# Shaping a nanobody against a plasmid killer protein

The target is a bacterial plasmid maintenance system killer protein. The site is a largely helical surface, together with the chain's N-terminus and nearby loops.

Target sequence: MIRTIKHTGLKRLFERDETKGLPADKIKRIKAILFALETATSPEQLNLFPGARVHPLKGDLKGYWSASVSGNWRIIFRYDEGDVYDVDLVDYH

Starting nanobody: QLQLVESGGGLVQAGGSMRLSCAASRNIINLLMGWHRQAPGKQRELVAKIKLTRTDYADSVKGRFTISRDNTKNTVYLQMNSLKVEDTAVYYCAAFDGSDVRTYWGQGTQVTVSS

Here is the predicted structure of the unmutated complex.
């Protein structure tokens, strides 16, 4: 279950179903990923989304996982025993 | 389709208690269910959510509100204790169905907390 969301646009979408501050053409996939995070028993379950390429991060983001939304856009999060923390939307270019 | 109908709202004195109900038109066991509220002049906000046995709450209601459900009745509840004037809002039941990536909303029930 998602416990905390860092990204203001994601928090707005998740809590109020508002799309402000998010890539308009990615909203459906972002919503689907957020729902899957609510029920995920492992980060790898997000690989059901084509091209998600779910993997753990290293270095300063150790303990985080990454799932691709599209292009360079990614949802990153911490995962601990069924709970999801610090959900963020980032653009790596 | 999914229909959600809220009930149990009304007028209550500060410090009092109230229970809201949300009846669903079909099985809700695998849905993410939640209660949201919108106070006059404010944006709608998530109050509480439940998925299977897991729950989460907005900081403003932690320790005062409890979300629960009865899967045999397809009903979600919000028990609201130690009510404050700032809890005055329209309360909406919401369901997210991941299979069709759709959020369903009820029509809302008014809760008014008087001092």
């Amino acid at each position: 279950m998602i416990r905390t969301i860092k990204h203001t646009g994601l928090k707005r979408l998740f809590e109020r179903d508002e799309t402000k501050g998010l890539p308009a053409d990615k909203i459906k996939r972002i919503k689907a990923i957020l729902f899957a995070l609510e029920t995920a028993t492992s980060p790898e379950q997000l690989n059901l989304f084509p091209g998600a390429r779910v993997h753990p991060l290293k270095g300063d983001l150790k303990g985080y996982w990454s799932a691709s939304v599209s292009g360079n856009w990614r949802i990153i999060f911490r995962y601990d025993e069924g709970d999801v923390y610090d959900v963020d939307l980032v653009d790596y270019h | 389709q999914l229909q959600l109908v809220e009930s149990g709202g009304g007028l209550v004195q500060a410090g009092g208690s109230m229970r809201l109900s949300c009846a669903a038109s079909r099985n809700i066991i695998n849905l993410l269910m939640g209660w949201h509220r919108q106070a006059p002049g404010k944006q709608r906000e998530l109050v509480a959510k439940i998925k299977l046995t897991r729950t989460d709450y907005a900081d403003s209601v932690k320790g005062r509100f409890t979300i629960s459900r009865d899967n045999t009745k397809n009903t979600v509840y919000l028990q609201m204790n130690s009510l404050k004037v700032e809890d005055t809002a329209v309360y909406y039941c919401a369901a997210f169905d991941g299979s069709d990536v759709r959020t369903y909303w009820g029509q809302g029930t008014q809760v008014t907390v008087s001092s």

Numbering runs sequentially along each chain, without an antibody scheme. Structures and outcomes alike are computed rather than measured, with each effect drawn from a comparison of predicted interfaces. Every variant is made from, and compared with, the best binder so far, called the template.

## 1. I50L, R54Y, D56S

Which way does binding move with I50L, R54Y and D56S? Predicted binding deteriorates. The template's CDR2 residues Arg54 and Asp56 form salt bridges with target Asp83 and Arg3, respectively. The variant has no reliable pose, perhaps because those charges are gone.

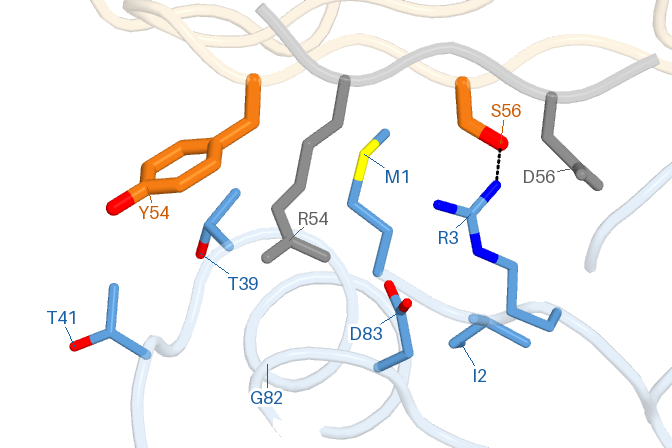
R54Y and D56S near target Arg3 and Asp83, with old side chains gray, new ones orange and target residues blue. Only one of the repeated predictions is pictured each time, with dashes for its possible hydrogen bonds; the discussion ignores those that don't recur across predictions.

## 2. L32K, I50N, D56Y

Do L32K, I50N and D56Y give a stronger binder, a weaker one or no change? A weaker one is predicted. Binder Leu32 rests against target Phe14, Phe35 and Glu38. Lysine may suit those aromatic rings poorly, though the variant's placement is uncertain and Asp56 is also lost.

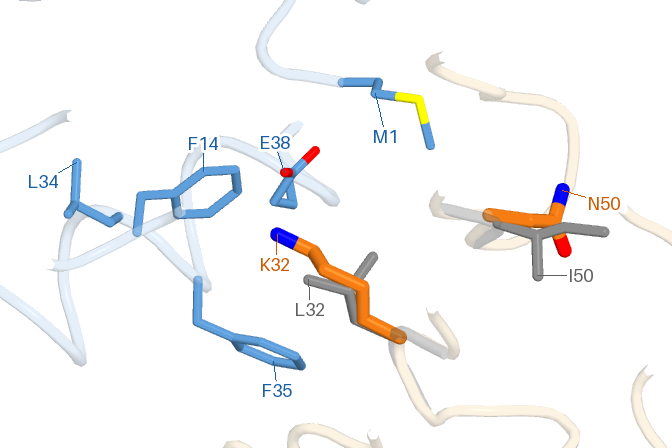
L32K and I50N, laid onto the template's pose, near target Met1, Phe14 and Phe35.

## 3. R54L, D56T, T103S

Can R54L, D56T and T103S out-bind the template? No, the variant falls short in prediction, with no convincing placement. Leucine cannot reproduce binder Arg54's hydrogen bonds to the backbone of target Glu81 and Gly82, and threonine offers target Arg3 no opposing charge.

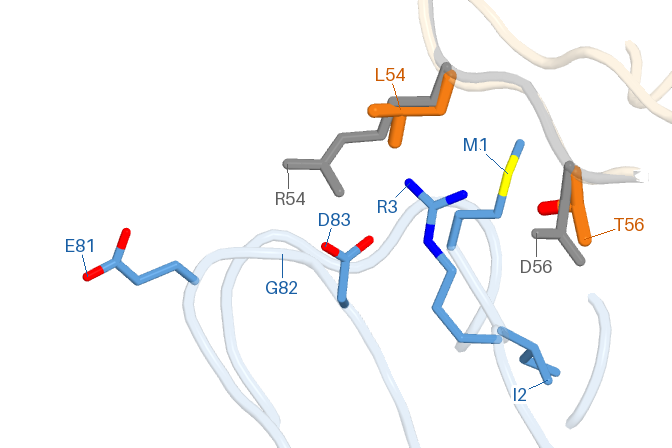
R54L and D56T, laid onto the template's pose, near target Arg3, Glu81 and Gly82.

## 4. N30V, R54Y

Would N30V with R54Y make a stronger or weaker candidate? Weaker, the prediction suggests, with the pose unresolved. Binder Asn30 only grazes target Phe35, so losing binder Arg54's polar contacts is the likelier cause.

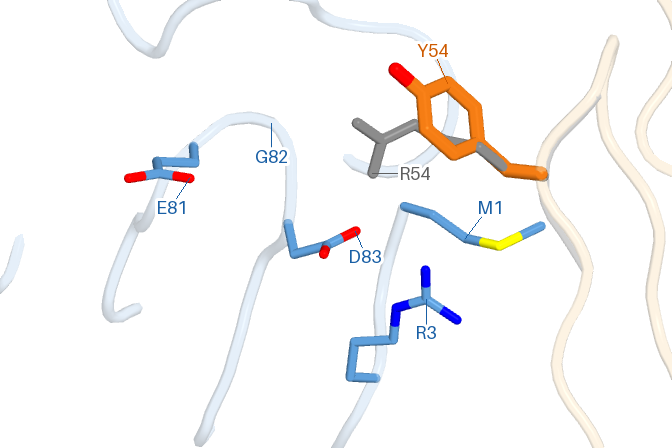
R54Y near target Met1, Gly82 and Asp83.

## 5. D56S, V101I, T103S

How does binding respond to D56S, V101I and T103S? It is predicted to worsen, and no dependable pose emerges. Isoleucine may crowd target Lys28 and Ala32, where binder Val101 sits, or the missing salt bridge to target Arg3 may matter more.

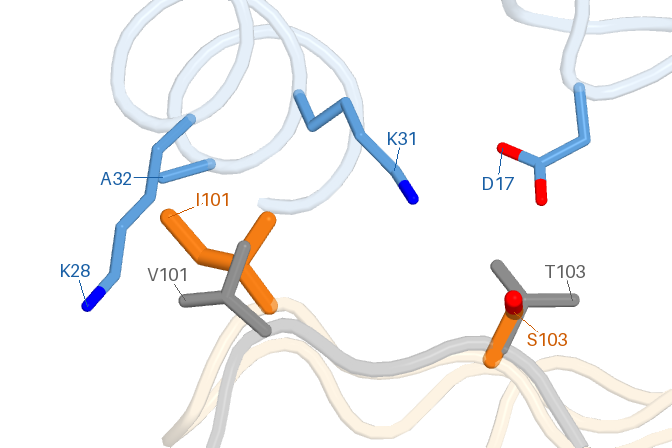
V101I and T103S, laid onto the template's pose, near target Asp17, Lys28 and Ala32.

## 6. L32Y, R54N, D56V

Is the L32Y, R54N, D56V variant stronger, weaker or unchanged? Weaker, as modelled. A bulky ring replaces the leucine beside target Phe14 and Phe35, while CDR2 loses charges. Without a trustworthy pose, neither explanation can be checked.

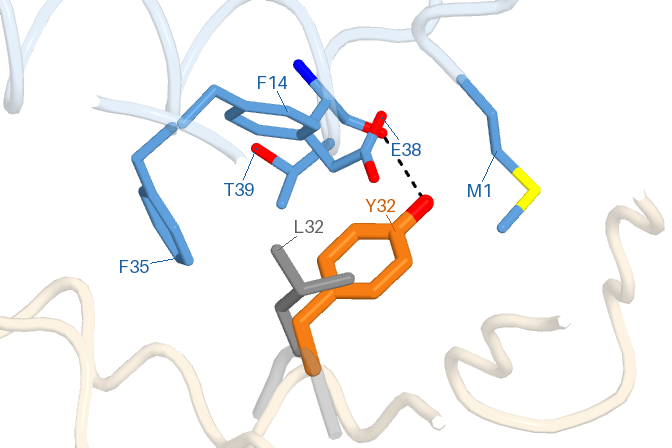
L32Y near target Phe14, Phe35 and Glu38.

## 7. K49R, R54E, T103A

Can K49R, R54E and T103A beat the template? No, predicted binding falls short, and the placement is uncertain. Arginine keeps the charge that binder Lys49 presents to target Glu38, but the new glutamate could repel target Asp83.

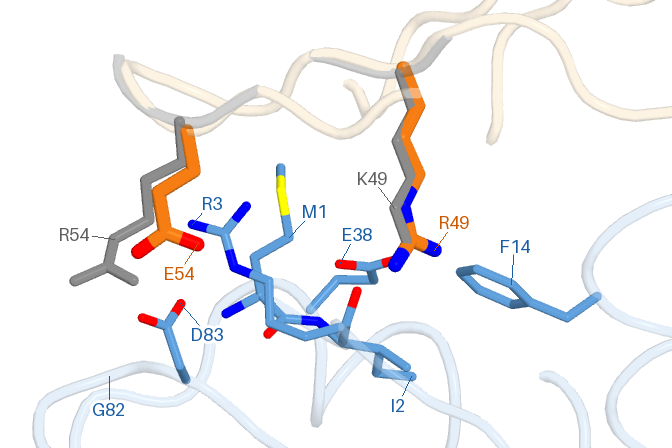
K49R and R54E, laid onto the template's pose, near target Glu38 and Asp83.

## 8. K51N, F96R, D100G

Would K51N, F96R and D100G strengthen or weaken the candidate? It is predicted to be far stronger, and becomes the template.

Binder position 51 trades packing against target Thr39 for contact with target Met1 and a hydrogen bond to target Glu38's backbone. In CDR3, Phe96 lies against target Lys31 and Phe35, whereas Arg96 lies against target Phe14 and Phe35 and hydrogen-bonds to Phe14's backbone. Arginine's long stem and polar tip plausibly suit both jobs.

Binder Asp100 has no steady contact, and Gly100 only brushes the target. Its flexibility may help neighboring Val101, which leaves target Ala32 and gains a backbone hydrogen bond to target Lys31. No replacement can be credited alone.

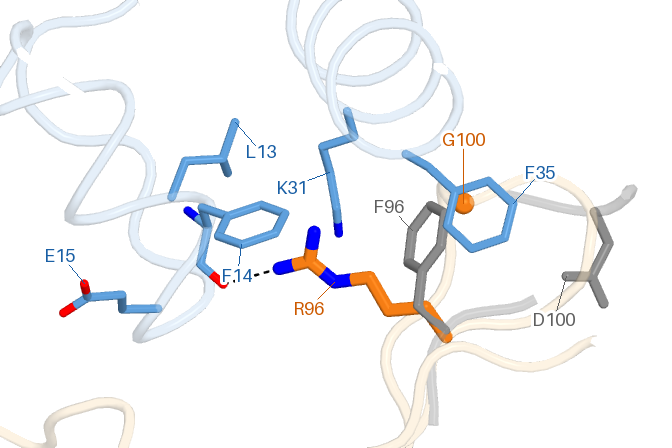
F96R and D100G near target Phe14, Lys31 and Phe35.

## 9. N51W, D97I

In which direction do N51W and D97I shift binding? Predicted binding stays about the same, so the template stands. Binder Trp51 leans on target Thr39, possibly offsetting the asparagine's lost contacts. Binder position 97 skims target Phe35 either way.

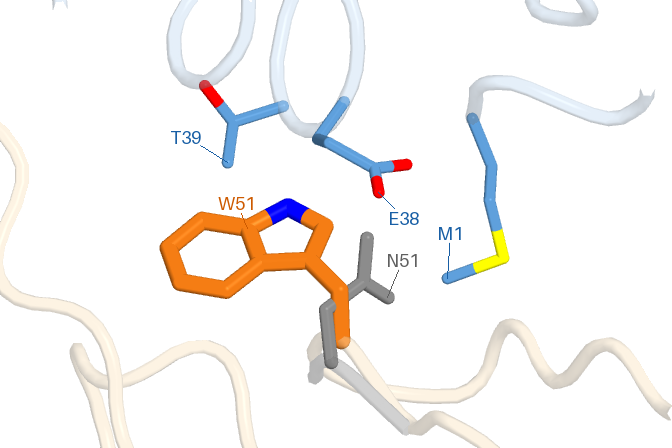
N51W near target Met1, Glu38 and Thr39.

## 10. K49W, T55Q, G98M

Do K49W, T55Q and G98M leave the binder stronger, weaker or unchanged? Far weaker in prediction, with no credible pose. Binder Lys49 pairs with target Glu38 and hydrogen-bonds to target Ile2's backbone, a role that bulky, neutral tryptophan probably cannot fill.

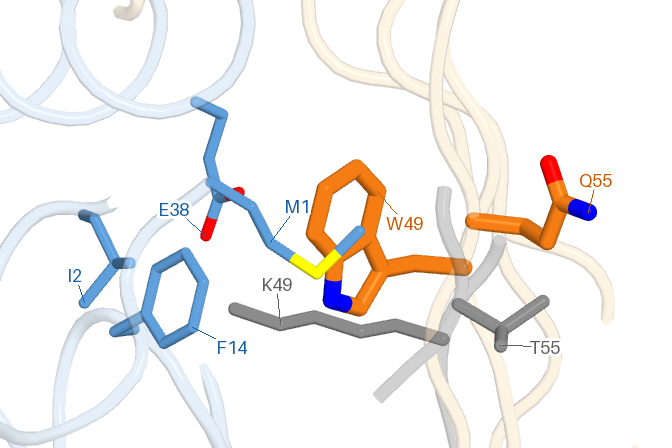
K49W and T55Q near target Ile2 and Glu38.

## 11. L32K, D97W, V101Q

Can L32K, D97W and V101Q out-bind the template? No, the variant is predicted to fall far short and cannot be placed reliably. Polar side chains may disrupt the packing of binder Leu32 against target Phe35 and binder Val101 against target Lys28.

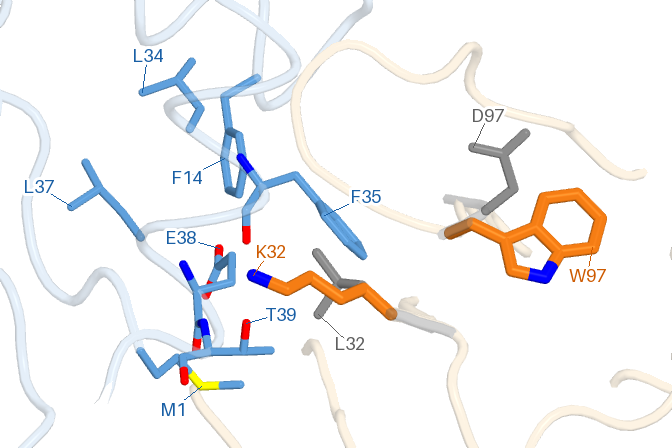
L32K and D97W, laid onto the template's pose, near target Phe35 and Glu38.

## 12. D97N, G100K

Would D97N with G100K be a stronger or weaker candidate? Weaker, the modelling suggests. Binder Asn97 still grazes target Phe35, while binder Lys100 finds no steady partner. The cost may be indirect: the binder loses Val101's backbone hydrogen bond to target Lys31 and Leu32's packing against target Phe35.

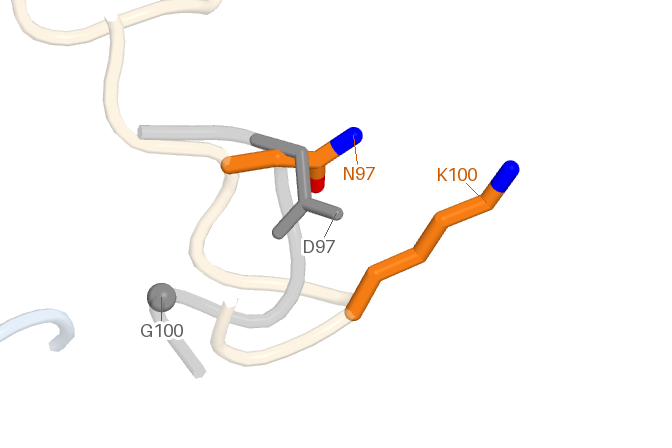
G100K and D97N, with the template laid onto the new pose and no target residue close enough to draw.

## 13. K49R, D56Y, V101K

Which way do K49R, D56Y and V101K take binding? Computed binding deteriorates. Binder Arg49 keeps the salt bridge to target Glu38, but binder Tyr56 meets target Arg3 without one. Binder Lys101 loses the valine's packing and backbone bond, perhaps repelled by target Lys28 and Lys31. A new hydrogen bond from binder Thr103 to target Asp17 apparently cannot compensate.

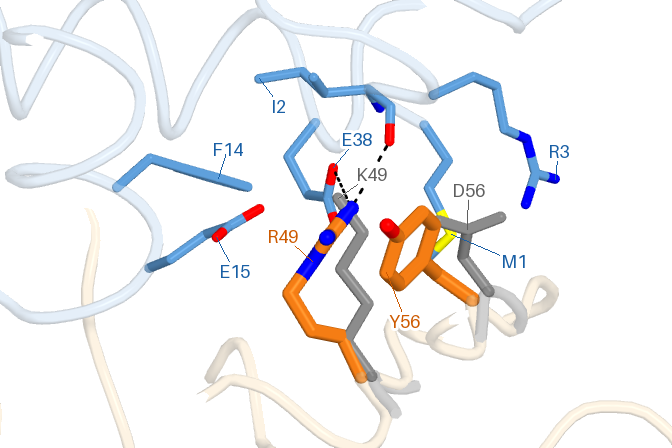
K49R and D56Y near target Arg3, Phe14 and Glu38.

## 14. N51D, S99K

Does N51D with S99K count as stronger, weaker or unchanged? Far weaker, as predicted, with the pose in doubt. Aspartate puts a negative charge where binder Asn51 bonds to the backbone of acidic target Glu38, so repulsion is plausible. Binder Ser99's faint contacts explain little.

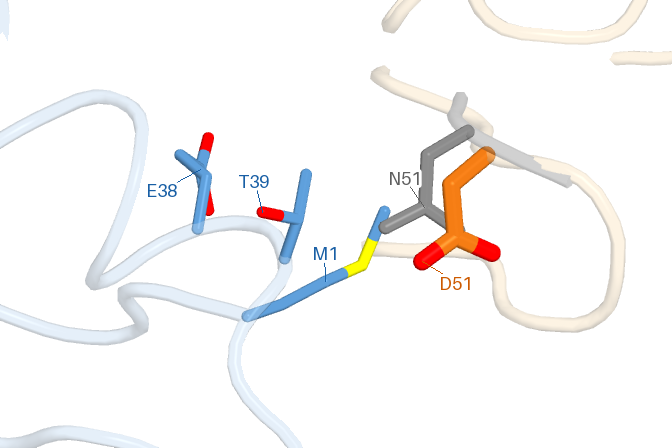
N51D near target Met1, Glu38 and Thr39.

## 15. K49V, S99F

Can K49V with S99F surpass the template? No, it falls far short in prediction and finds no clear placement. Valine is short and uncharged, so losing the links to target Glu38 and Ile2 is a likely cause, though the added phenylalanine may contribute.

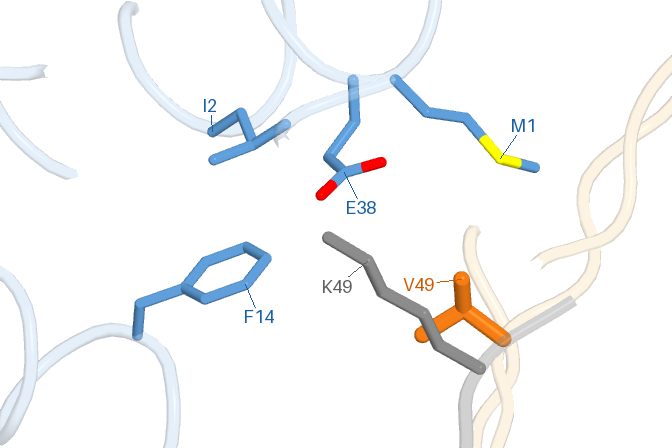
K49V near target Met1, Ile2 and Glu38.

## 16. T55K, D56Y, R96I

Would T55K, D56Y and R96I yield a stronger or weaker candidate? A weaker one is expected. Binder Lys55 retains the backbone hydrogen bond to target Arg3, but binder Tyr56 forfeits the salt bridge. Binder Ile96 still lies against target Phe14 and Phe35, without arginine's hydrogen bond. Packing alone seems insufficient here.

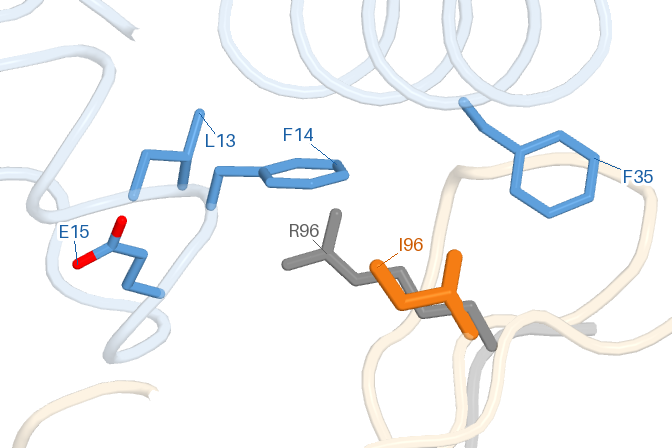
R96I near target Phe14 and Phe35.

## 17. D97R, G98W

How does binding change with D97R and G98W? It is predicted to decline. Binder Arg97 remains marginal, while binder Trp98 reaches target Ala36, Gln45 and Leu48, beyond the glycine's range. Losses elsewhere may outweigh this, including binder Leu32's packing against target Phe35 and binder Arg54's bond to target Gly82.

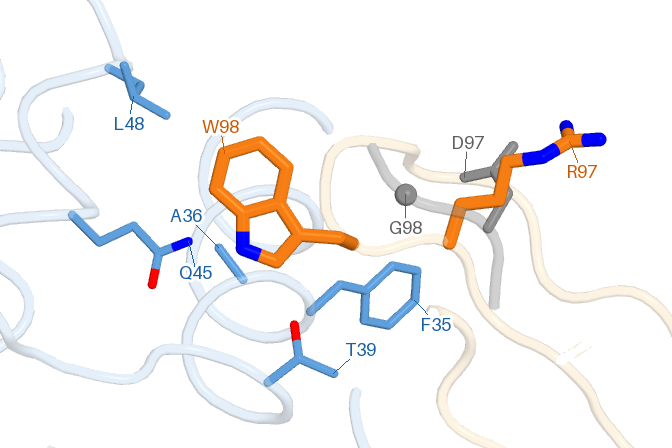
G98W and D97R near target Ala36, Gln45 and Leu48, with the template laid onto the new pose.

## 18. L31F, N51Y

Do L31F and N51Y give stronger, weaker or unchanged binding? Stronger binding is predicted, and both replacements are kept. Binder Tyr51 rests on target Thr39, giving up the asparagine's contacts with target Met1 and Glu38. Binder position 31 has no steady contact before or after. Since the Trp51 variant also reaches Thr39 and only ties, contacts do not fully explain the gain.

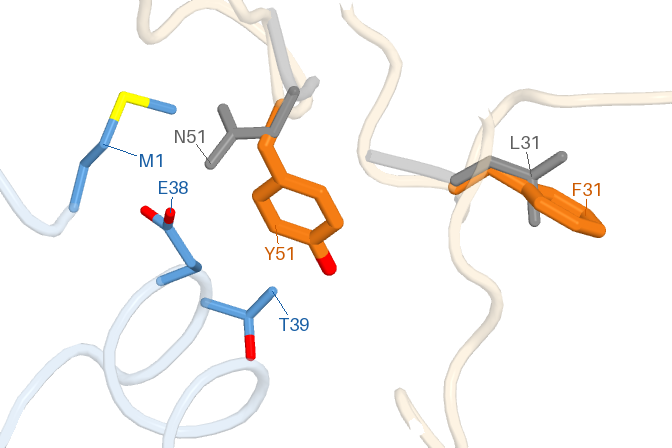
N51Y and L31F, with target Met1, Glu38 and Thr39.

## What this target wants

The best design carries L31F, K51Y, F96R and D100G. It is predicted to bind far better than the start, with moderate confidence in its interface.

Final sequence: QLQLVESGGGLVQAGGSMRLSCAASRNIINFLMGWHRQAPGKQRELVAKIYLTRTDYADSVKGRFTISRDNTKNTVYLQMNSLKVEDTAVYYCAARDGSGVRTYWGQGTQVTVSS

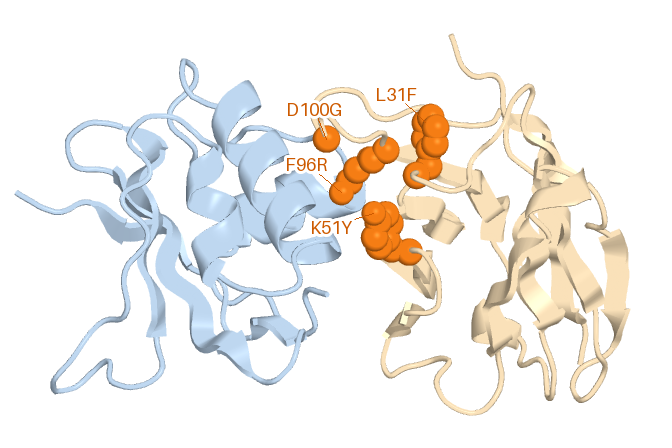
The final complex, with the target pale blue, the binder pale orange and side chains that differ from the start as orange spheres.

Because replacements come in groups, preferences at single positions are inferences. In the binder's CDR2, the predictions favor positive Lys49 opposite target Glu38, negative Asp56 opposite target Arg3, and an uncharged residue such as tyrosine at 51. They also favor keeping binder Arg54, which ends up against target Met1 and hydrogen-bonded to target Thr39's backbone.

Around target Phe14 and Phe35, they favor the binder's nonpolar Leu32 and an Arg96 that both packs and hydrogen-bonds. Near target Lys28 and Lys31, they favor its flexible Gly100 and compact Val101. They disfavor stripping CDR2's charges, putting an acid at binder position 51 or 54, placing lysine at 32, 100 or 101, and adding bulk at 98 or 99.